Refining a minibinder against a Bacteroidota uracil phosphoribosyltransferase

The starting design is a 73-residue minibinder that lays three beta strands across a helical face of its target, the bifunctional pyrimidine operon regulatory protein/uracil phosphoribosyltransferase from Bacteroidota. All structures and outcomes here are computed, with a model's score for the interface standing in for an assay.

Target sequence: MSEKIVFNYVELELSVNRLCWQLIENHSDFSDTVLIGMQPRGYQLAQKIHSKLIELSPVSNISLGSLDITFFRDDFRRREAPISPNQTDIDFLVEGKKVVFIDDVLYTGRSIRAGMDAINSFGRPKQIELLVLIDRRFSRELPIEPNYVGMTVDAIDTEKVIVEWDKDLTHKARVSLIRE

Starting design: MTKLEKTIAEAIKNAYESTDEPIVRIYTMILVEPEEGKMYIQLIAFKLTEDGTPEAFYEVREIDLEDALKEAN

The two are predicted to dock like this:
Amino acid sequence: MSEKIVFNYVELELSVNRLCWQLIENHSDFSDTVLIGMQPRGYQLAQKIHSKLIELSPVSNISLGSLDITFFRDDFRRREAPISPNQTDIDFLVEGKKVVFIDDVLYTGRSIRAGMDAINSFGRPKQIELLVLIDRRFSRELPIEPNYVGMTVDAIDTEKVIVEWDKDLTHKARVSLIRE
Amino acid sequence: MTKLEKTIAEAIKNAYESTDEPIVRIYTMILVEPEEGKMYIQLIAFKLTEDGTPEAFYEVREIDLEDALKEAN
């Protein structure tokens, strides 16, 4: 097993900053927009984006929720750690809103399709957009493309792309390729 | 002109030269990383496309922190 860092914490910070400005240009005061992070790792990114948007924009409140699609993941039965299926938190109106799904890595598109199905329980959005930090373009299995992309990674089928956020003083945020 | 000022000016010029479409907004961020002695200048320019949707041009330039306020040649 080997790990190769492909983007360091500086590149992540700059990418997040740019993604936030792209959202501001398209959504202005976010009065008709809600942000929904895909659990678990997409929600981590969504929280960072939400905090940054509050910092960069005069808007004092932007709706942020999370969506758990645990039962739709193809690795559900193979997980070693407990899965927390009650991590969906959407306490705002979705009907008629612009929804921005946020995930850390876009791979096959299957988790995003599952999220689109799941959101229908909360209302009919006016529009759905997709923001991802990492796009693995050549691995798509569905016709799903992001509206906002942080960075593109070329990875072979046996590699995993892992986004990590700051853990402690010695482990800064990074994007890595894990080769078995 | 300092190296920082020249770098920002060149990034702005590059943004205007990258397109014939009107640029409607430019954002910059300066990120200082003292441990590595680097300064990063991010420029994000939005142009108005014919359908009215903003499209972004962006780049990052890197300069040595110790050189940032020195006179550029």

On the binder's first strand, R25 and Y27 meet target E25, Y27 rests on W21, M29 on N17 and L31 on L14, and E33 hydrogen-bonds to Y9. In the following loop, E35 pairs with target K172. On the second strand, Y40 touches target V10, Q42 hydrogen-bonds to N17 and the L14 backbone, I44 covers R18 and W21, and F46 covers Q22 and E25. On the third, A56, Y58 and V60 lie against target Q22, R18 and L14, respectively. Each round mutates the best design so far and is compared with it.

Round 1 combines T2S, E33D, P54K and Y58E, and is predicted to bind worse. Binder E58 adds a salt bridge to target R18, but the shorter D33 keeps only its hydrogen bond to target Y9 and loses the packing. Binder A56 also leaves target Q22. These losses may outweigh the new charge pair.

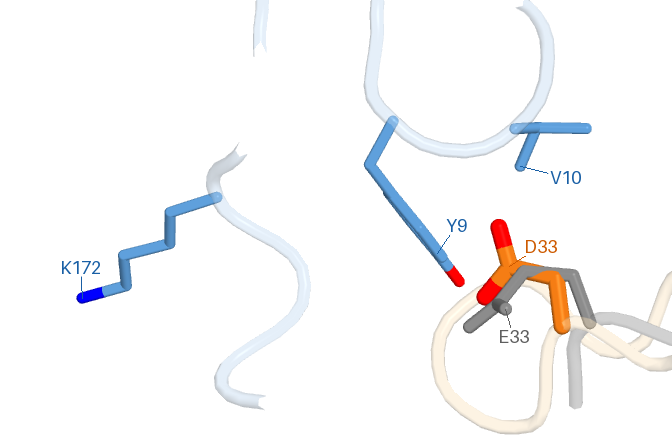
E33D is shown near target Y9, V10 and K172, with the old side chain gray, the new one orange and target residues blue. Only one of the repeated predictions is pictured each time, with dashes for its possible hydrogen bonds; the text follows the consensus of the predictions, so the two can differ.

In round 2, L31F, E35R, P54M and A56E are predicted to impair binding greatly. The larger F31 reaches target E13 as well as L14, and R35 trades target K172 for D166. Binder E56 hydrogen-bonds to target Q22, while E33 loses its hydrogen bond to Y9. Added contacts evidently do not guarantee a better fit.

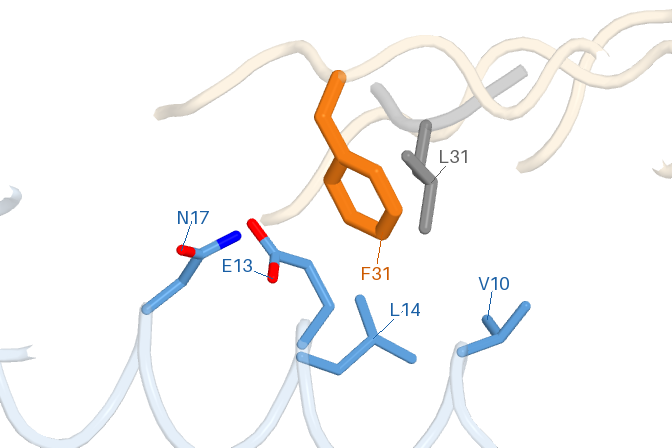
L31F is shown with target V10, E13, L14 and N17.

Round 3 tries Y27H, M29N and Y58E, and is expected to be a much weaker binder. The model cannot place it reliably, so there are no new contacts to read. The side chains over target W21, N17 and R18 all become smaller and more polar, which together may remove too much packing.

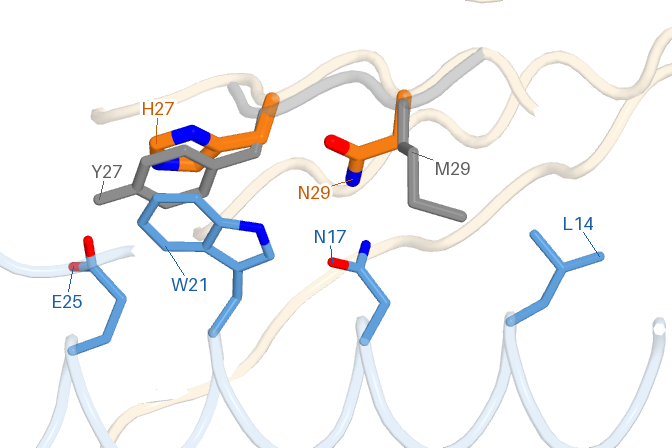
Y27H and M29N are laid onto the earlier pose, near target L14, N17, W21 and E25.

Round 4, with R25K, Q42E and V60F, is far inferior by the score, and its placement is uncertain. Binder Q42 has an amide that can donate hydrogen bonds, which glutamate normally cannot. Phenylalanine may also crowd the spot where V60 meets target L14.

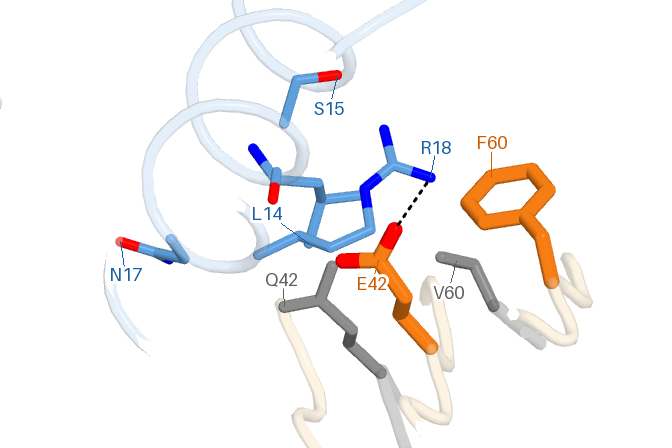
Q42E and V60F appear beside target L14, S15, N17 and R18.

Round 5 makes Y27E, F46R, P54L and V60I, and is predicted to bind far worse, again without a dependable arrangement. Charged side chains replace the binder rings that cover target W21 and Q22. The new E27 could also repel target E25, where the tyrosine offers a hydrogen bond.

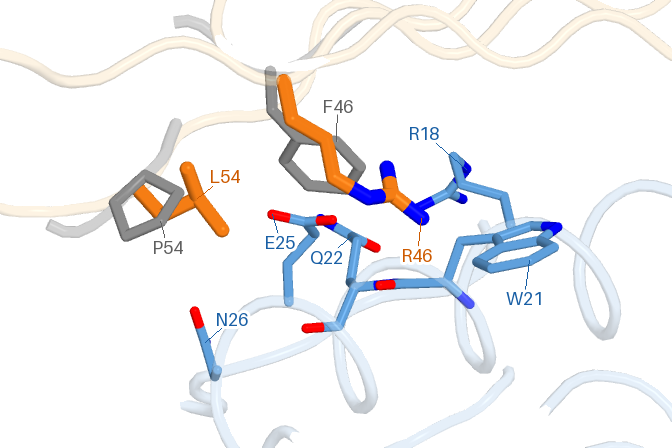
F46R and P54L are overlaid on the earlier pose, with target R18, W21, Q22, E25 and N26.

The round 6 mutations, M29D, L31F, F46W and Y58V, are predicted to impair binding severely. No reliable complex emerges. The side chains facing target L14 and Q22 grow, the one on R18 shrinks, and a charge arrives beside N17, so several faults are possible.

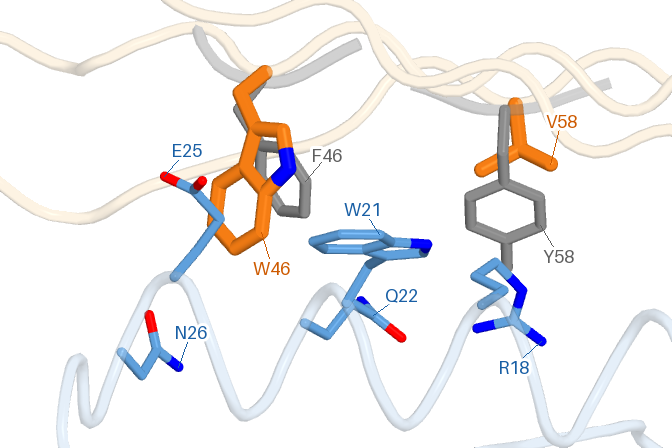
F46W and Y58V are set onto the earlier pose, near target R18, W21, Q22, E25 and N26.

With R25E, Y27D and Q42L, round 7 is expected to be a far weaker binder, and the model settles on no clear position for it. Both binder partners of target E25 become acidic, which suggests repulsion. Leucine also cannot make the side-chain hydrogen bonds of binder Q42.

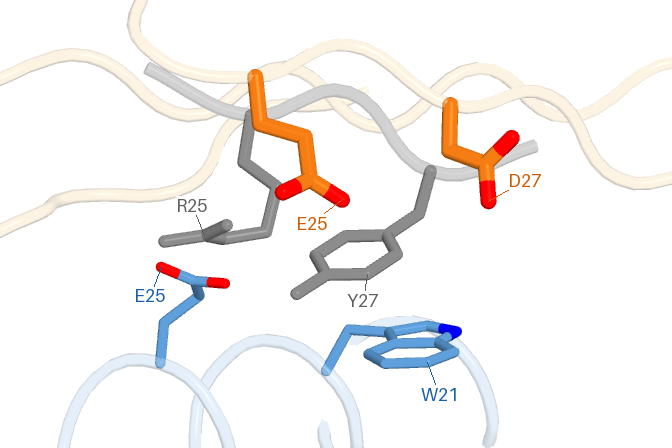
Y27D and R25E are superposed on the earlier pose, beside target W21 and E25.

Round 8 introduces Y27F, E33R and Y58R, and is predicted to bind much worse. Its docking is uncertain, but the chemistry offers clues. Binder F27 lacks the hydroxyl that bonds to target E25, R33 brings positive charge near target K172, and R58 faces the like charge of target R18.

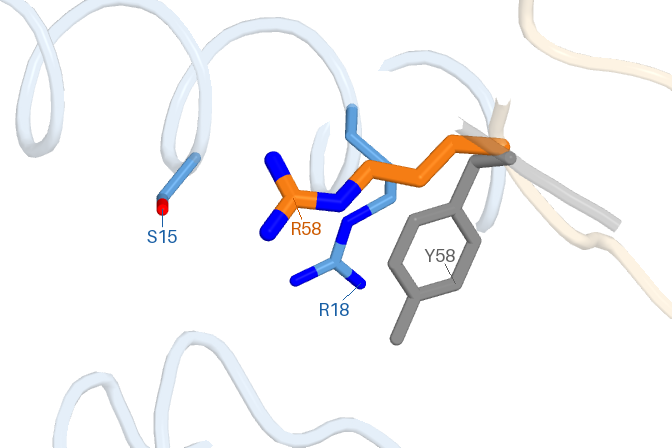
Y58R is laid onto the earlier pose, with target S15 and R18.

For round 9, E33Q, E35I, P54T and Y58H give a design that is far inferior by the score. Binder H58 still rests on target R18. Q33 keeps the hydrogen bond to target Y9 but not the packing, and I35 gives up the salt bridge to K172. Removing both acids from this end of the site is a plausible cost.

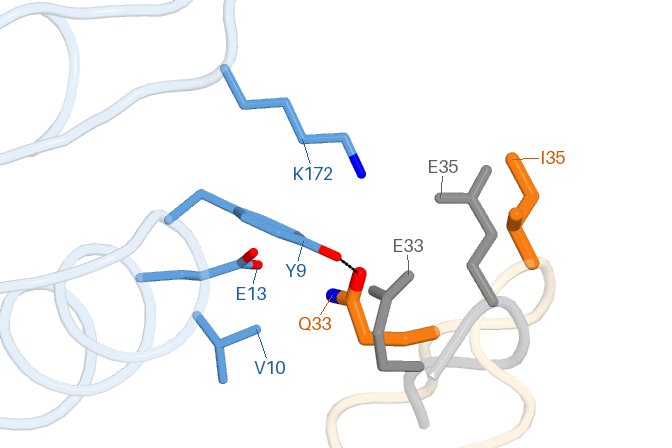
E33Q and E35I are shown with target Y9, V10, E13 and K172.

Round 10 joins L31F, P54K and Y58E, and is predicted to bind far worse, with no trustworthy placement. Round 1 carries the last two mutations and still docks, so suspicion falls on the bulky F31 beside target L14, though the comparison does not isolate it.

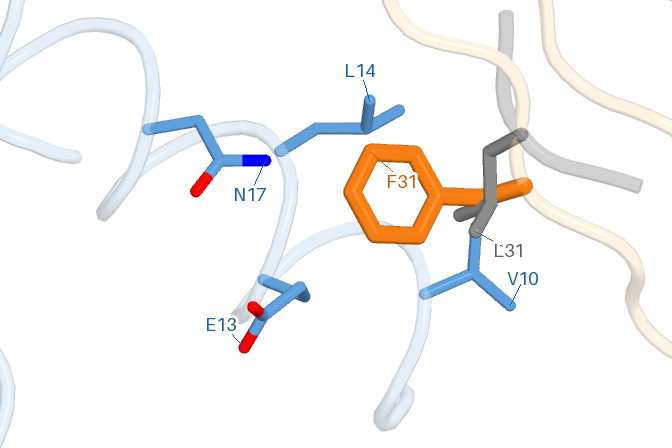
L31F appears next to target V10, E13, L14 and N17.

Round 11 brings together Y27H, I44L, P54K and Y58E, and is predicted to improve binding. Binder H27 does the tyrosine's job with a smaller ring, lying on target W21 and hydrogen-bonding to E25. L44 covers target R18 and W21 as isoleucine does, E58 adds a salt bridge to R18, and K54 has no lasting contact. Binder E55 now reaches target R18 and Q22, while L31 and A56 lose contact. Only I44L is new to these rounds, but it is not tested alone. All four mutations carry forward.

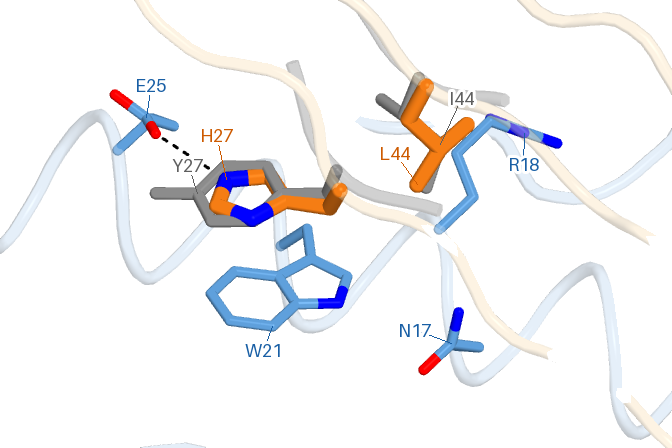
I44L and Y27H are shown against target N17, R18, W21 and E25.

Round 12 makes the single mutation R25N and is expected to be a stronger binder. Binder N25 replaces the salt bridge to target E25 with a hydrogen bond, and binder K54 takes over the charge pairing, while T53 and E55 lose their contacts. The shorter, neutral side chain may make room for the lysine. This becomes the best design so far.

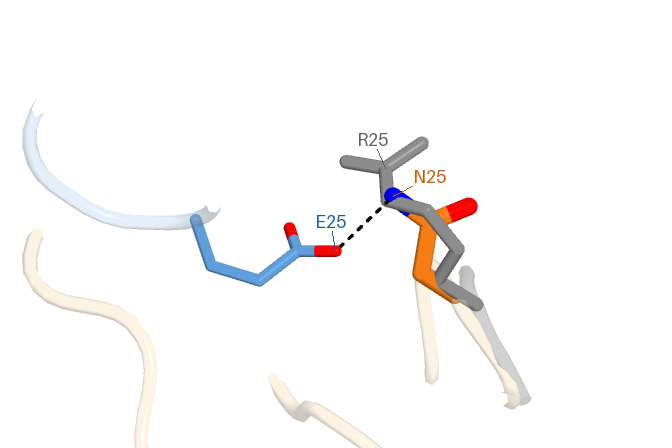
R25N is shown beside target E25.

In round 13, M29N, E33D and T53I are predicted to bind worse. Binder N29 keeps target N17 but lets go of L14, which L31 picks up. Binder E33 pairs with target K172 in the best design so far, whereas D33 meets Y9 instead. I53 settles on target E25 as binder K54 loses its salt bridge there. The lost charge pairs may matter, although binder E55 gains one with target R18.

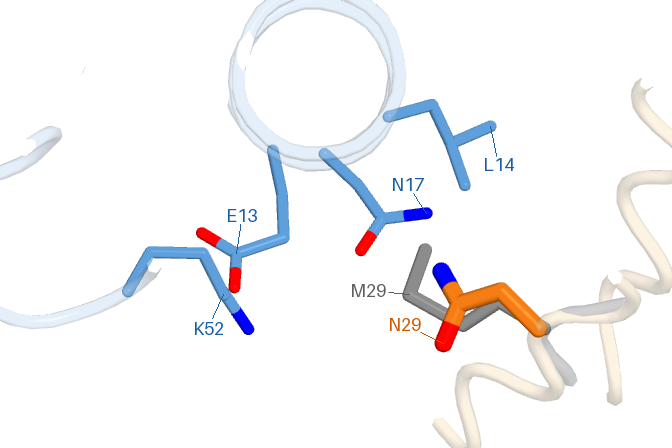
M29N is shown with target E13, L14, N17 and K52.

Round 14 applies N25R, T53L and L69D, and is far inferior by the score. The restored arginine pairs with target E25, binder L53 leans on the same residue, and K54 again loses contact. This fits the idea of competition for room around target E25. Binder D69 makes no stable contact, so any effect it has is probably indirect.

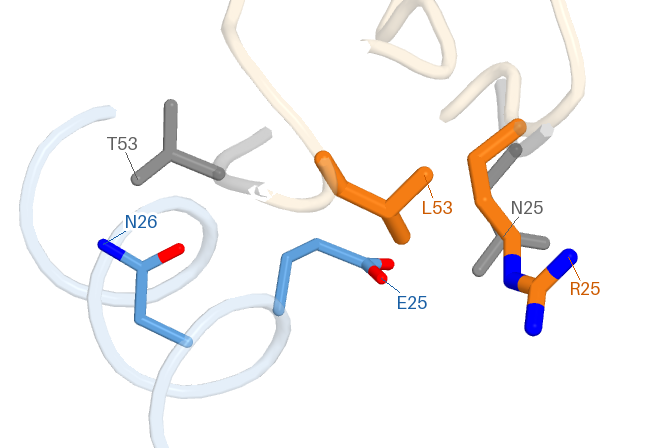
N25R and T53L appear near target E25 and N26.

Round 15 tests M29Y, E33R and F46V, and is expected to be a much weaker binder that the model cannot dock reliably. Binder R33 reverses the charge that pairs with target K172. Valine is also probably too small to replace the F46 ring across target W21, Q22 and E25.

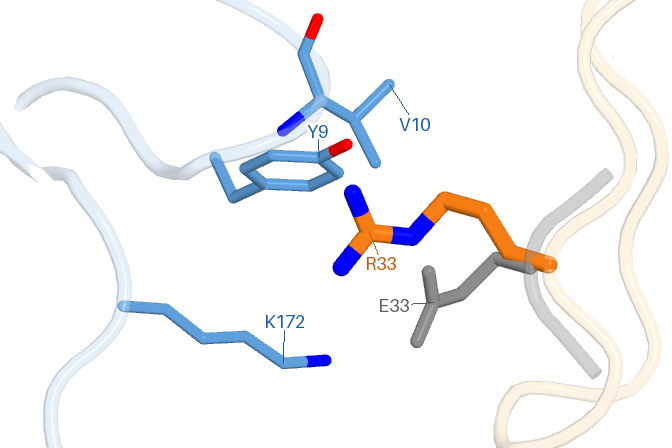
E33R is overlaid on the earlier pose, with target Y9, V10 and K172.

Round 16 changes only E33D, which is predicted to impair binding sharply and leaves the placement uncertain. Aspartate keeps the charge but is one carbon shorter, so reach toward target K172 and Y9 probably matters. D33 does dock in rounds 1 and 13, so the severity seems to depend on the rest of the binder.

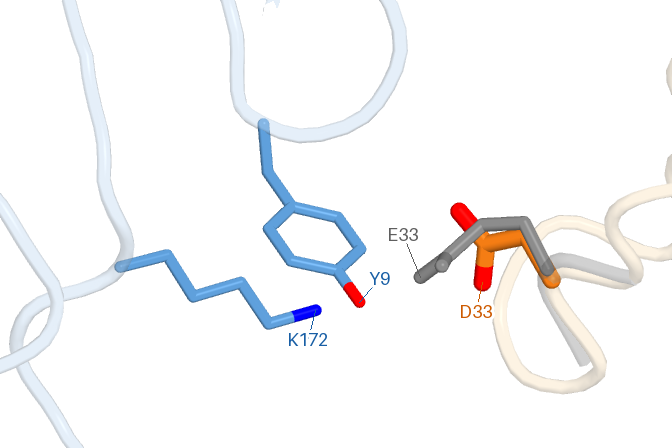
E33D is laid onto the earlier pose, beside target Y9 and K172.

Round 17, with N25T, E33Q, E35A and L44M, is predicted to bind far worse. Binder T25 and M44 preserve their predecessors' contacts. Q33 meets target Y9 and V10, but neither it nor A35 can form a salt bridge with K172. As in round 9, the loss of both acids is the likeliest explanation.

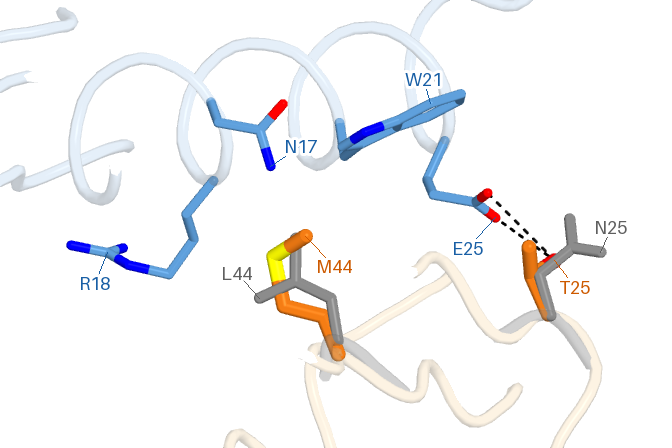
L44M and N25T are shown with target N17, R18, W21 and E25.

Round 18 combines M29N, E55D and L65E, and is superior by the score. Binder N29 stays on target N17 and releases L14, which L31 again takes up. Neither D55 nor E65 makes a lasting target contact. M29N also occurs in the lower-ranked rounds 3 and 13, and the contacts do not clearly explain the gain. All three mutations are kept.

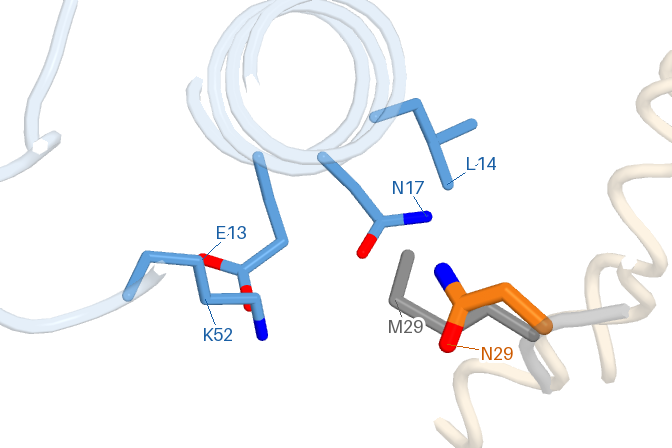
M29N appears among target E13, L14, N17 and K52.

The round 18 design is the best overall. It carries R25N, Y27H, M29N, I44L, P54K, E55D, Y58E and L65E, has a confidently modelled interface, and is predicted to bind far better than the start.

Final design: MTKLEKTIAEAIKNAYESTDEPIVNIHTNILVEPEEGKMYIQLLAFKLTEDGTKDAFEEVREIDEEDALKEAN

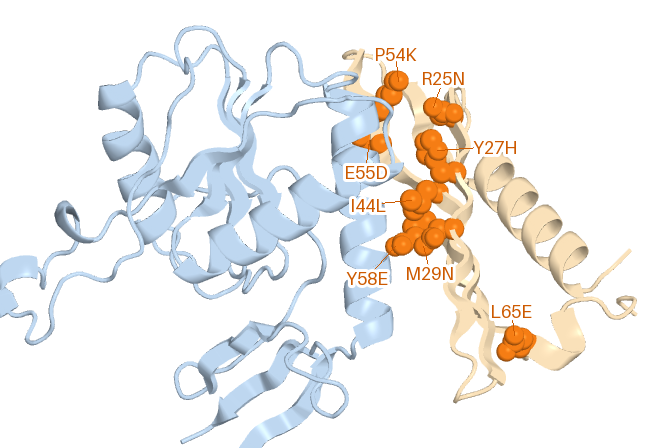
The whole final complex is shown with the target pale blue, the binder pale orange and the side chains that differ from the start as orange spheres.

The predictions favor a binder that covers the target's exposed nonpolar side chains and matches the charges around them. Target V10 and L14 are met by binder Y40, L31 and V60, with modest aliphatic side chains preferred at 31 and 60. Around target W21, the favored set is a hydrogen-bonding ring at binder 27, leucine at 44 and phenylalanine at 46. Target N17 suits the amides of binder Q42 and N29, and target R18 suits glutamate at 58. At target E25, the predictions favor a short, neutral asparagine at binder 25, with lysine at 54 supplying the charge.

The clearest single-mutation evidence supports N25 and a full-length glutamate at binder 33, which reaches target Y9 in the final model and K172 in some earlier ones. The other preferences come from combined mutations and are less certain. The predictions argue against shortening E33, removing the acids at binder 33 and 35, adding bulk at 31 or 60, replacing Q42 or F46, and placing like charges opposite target R18, E25 or K172.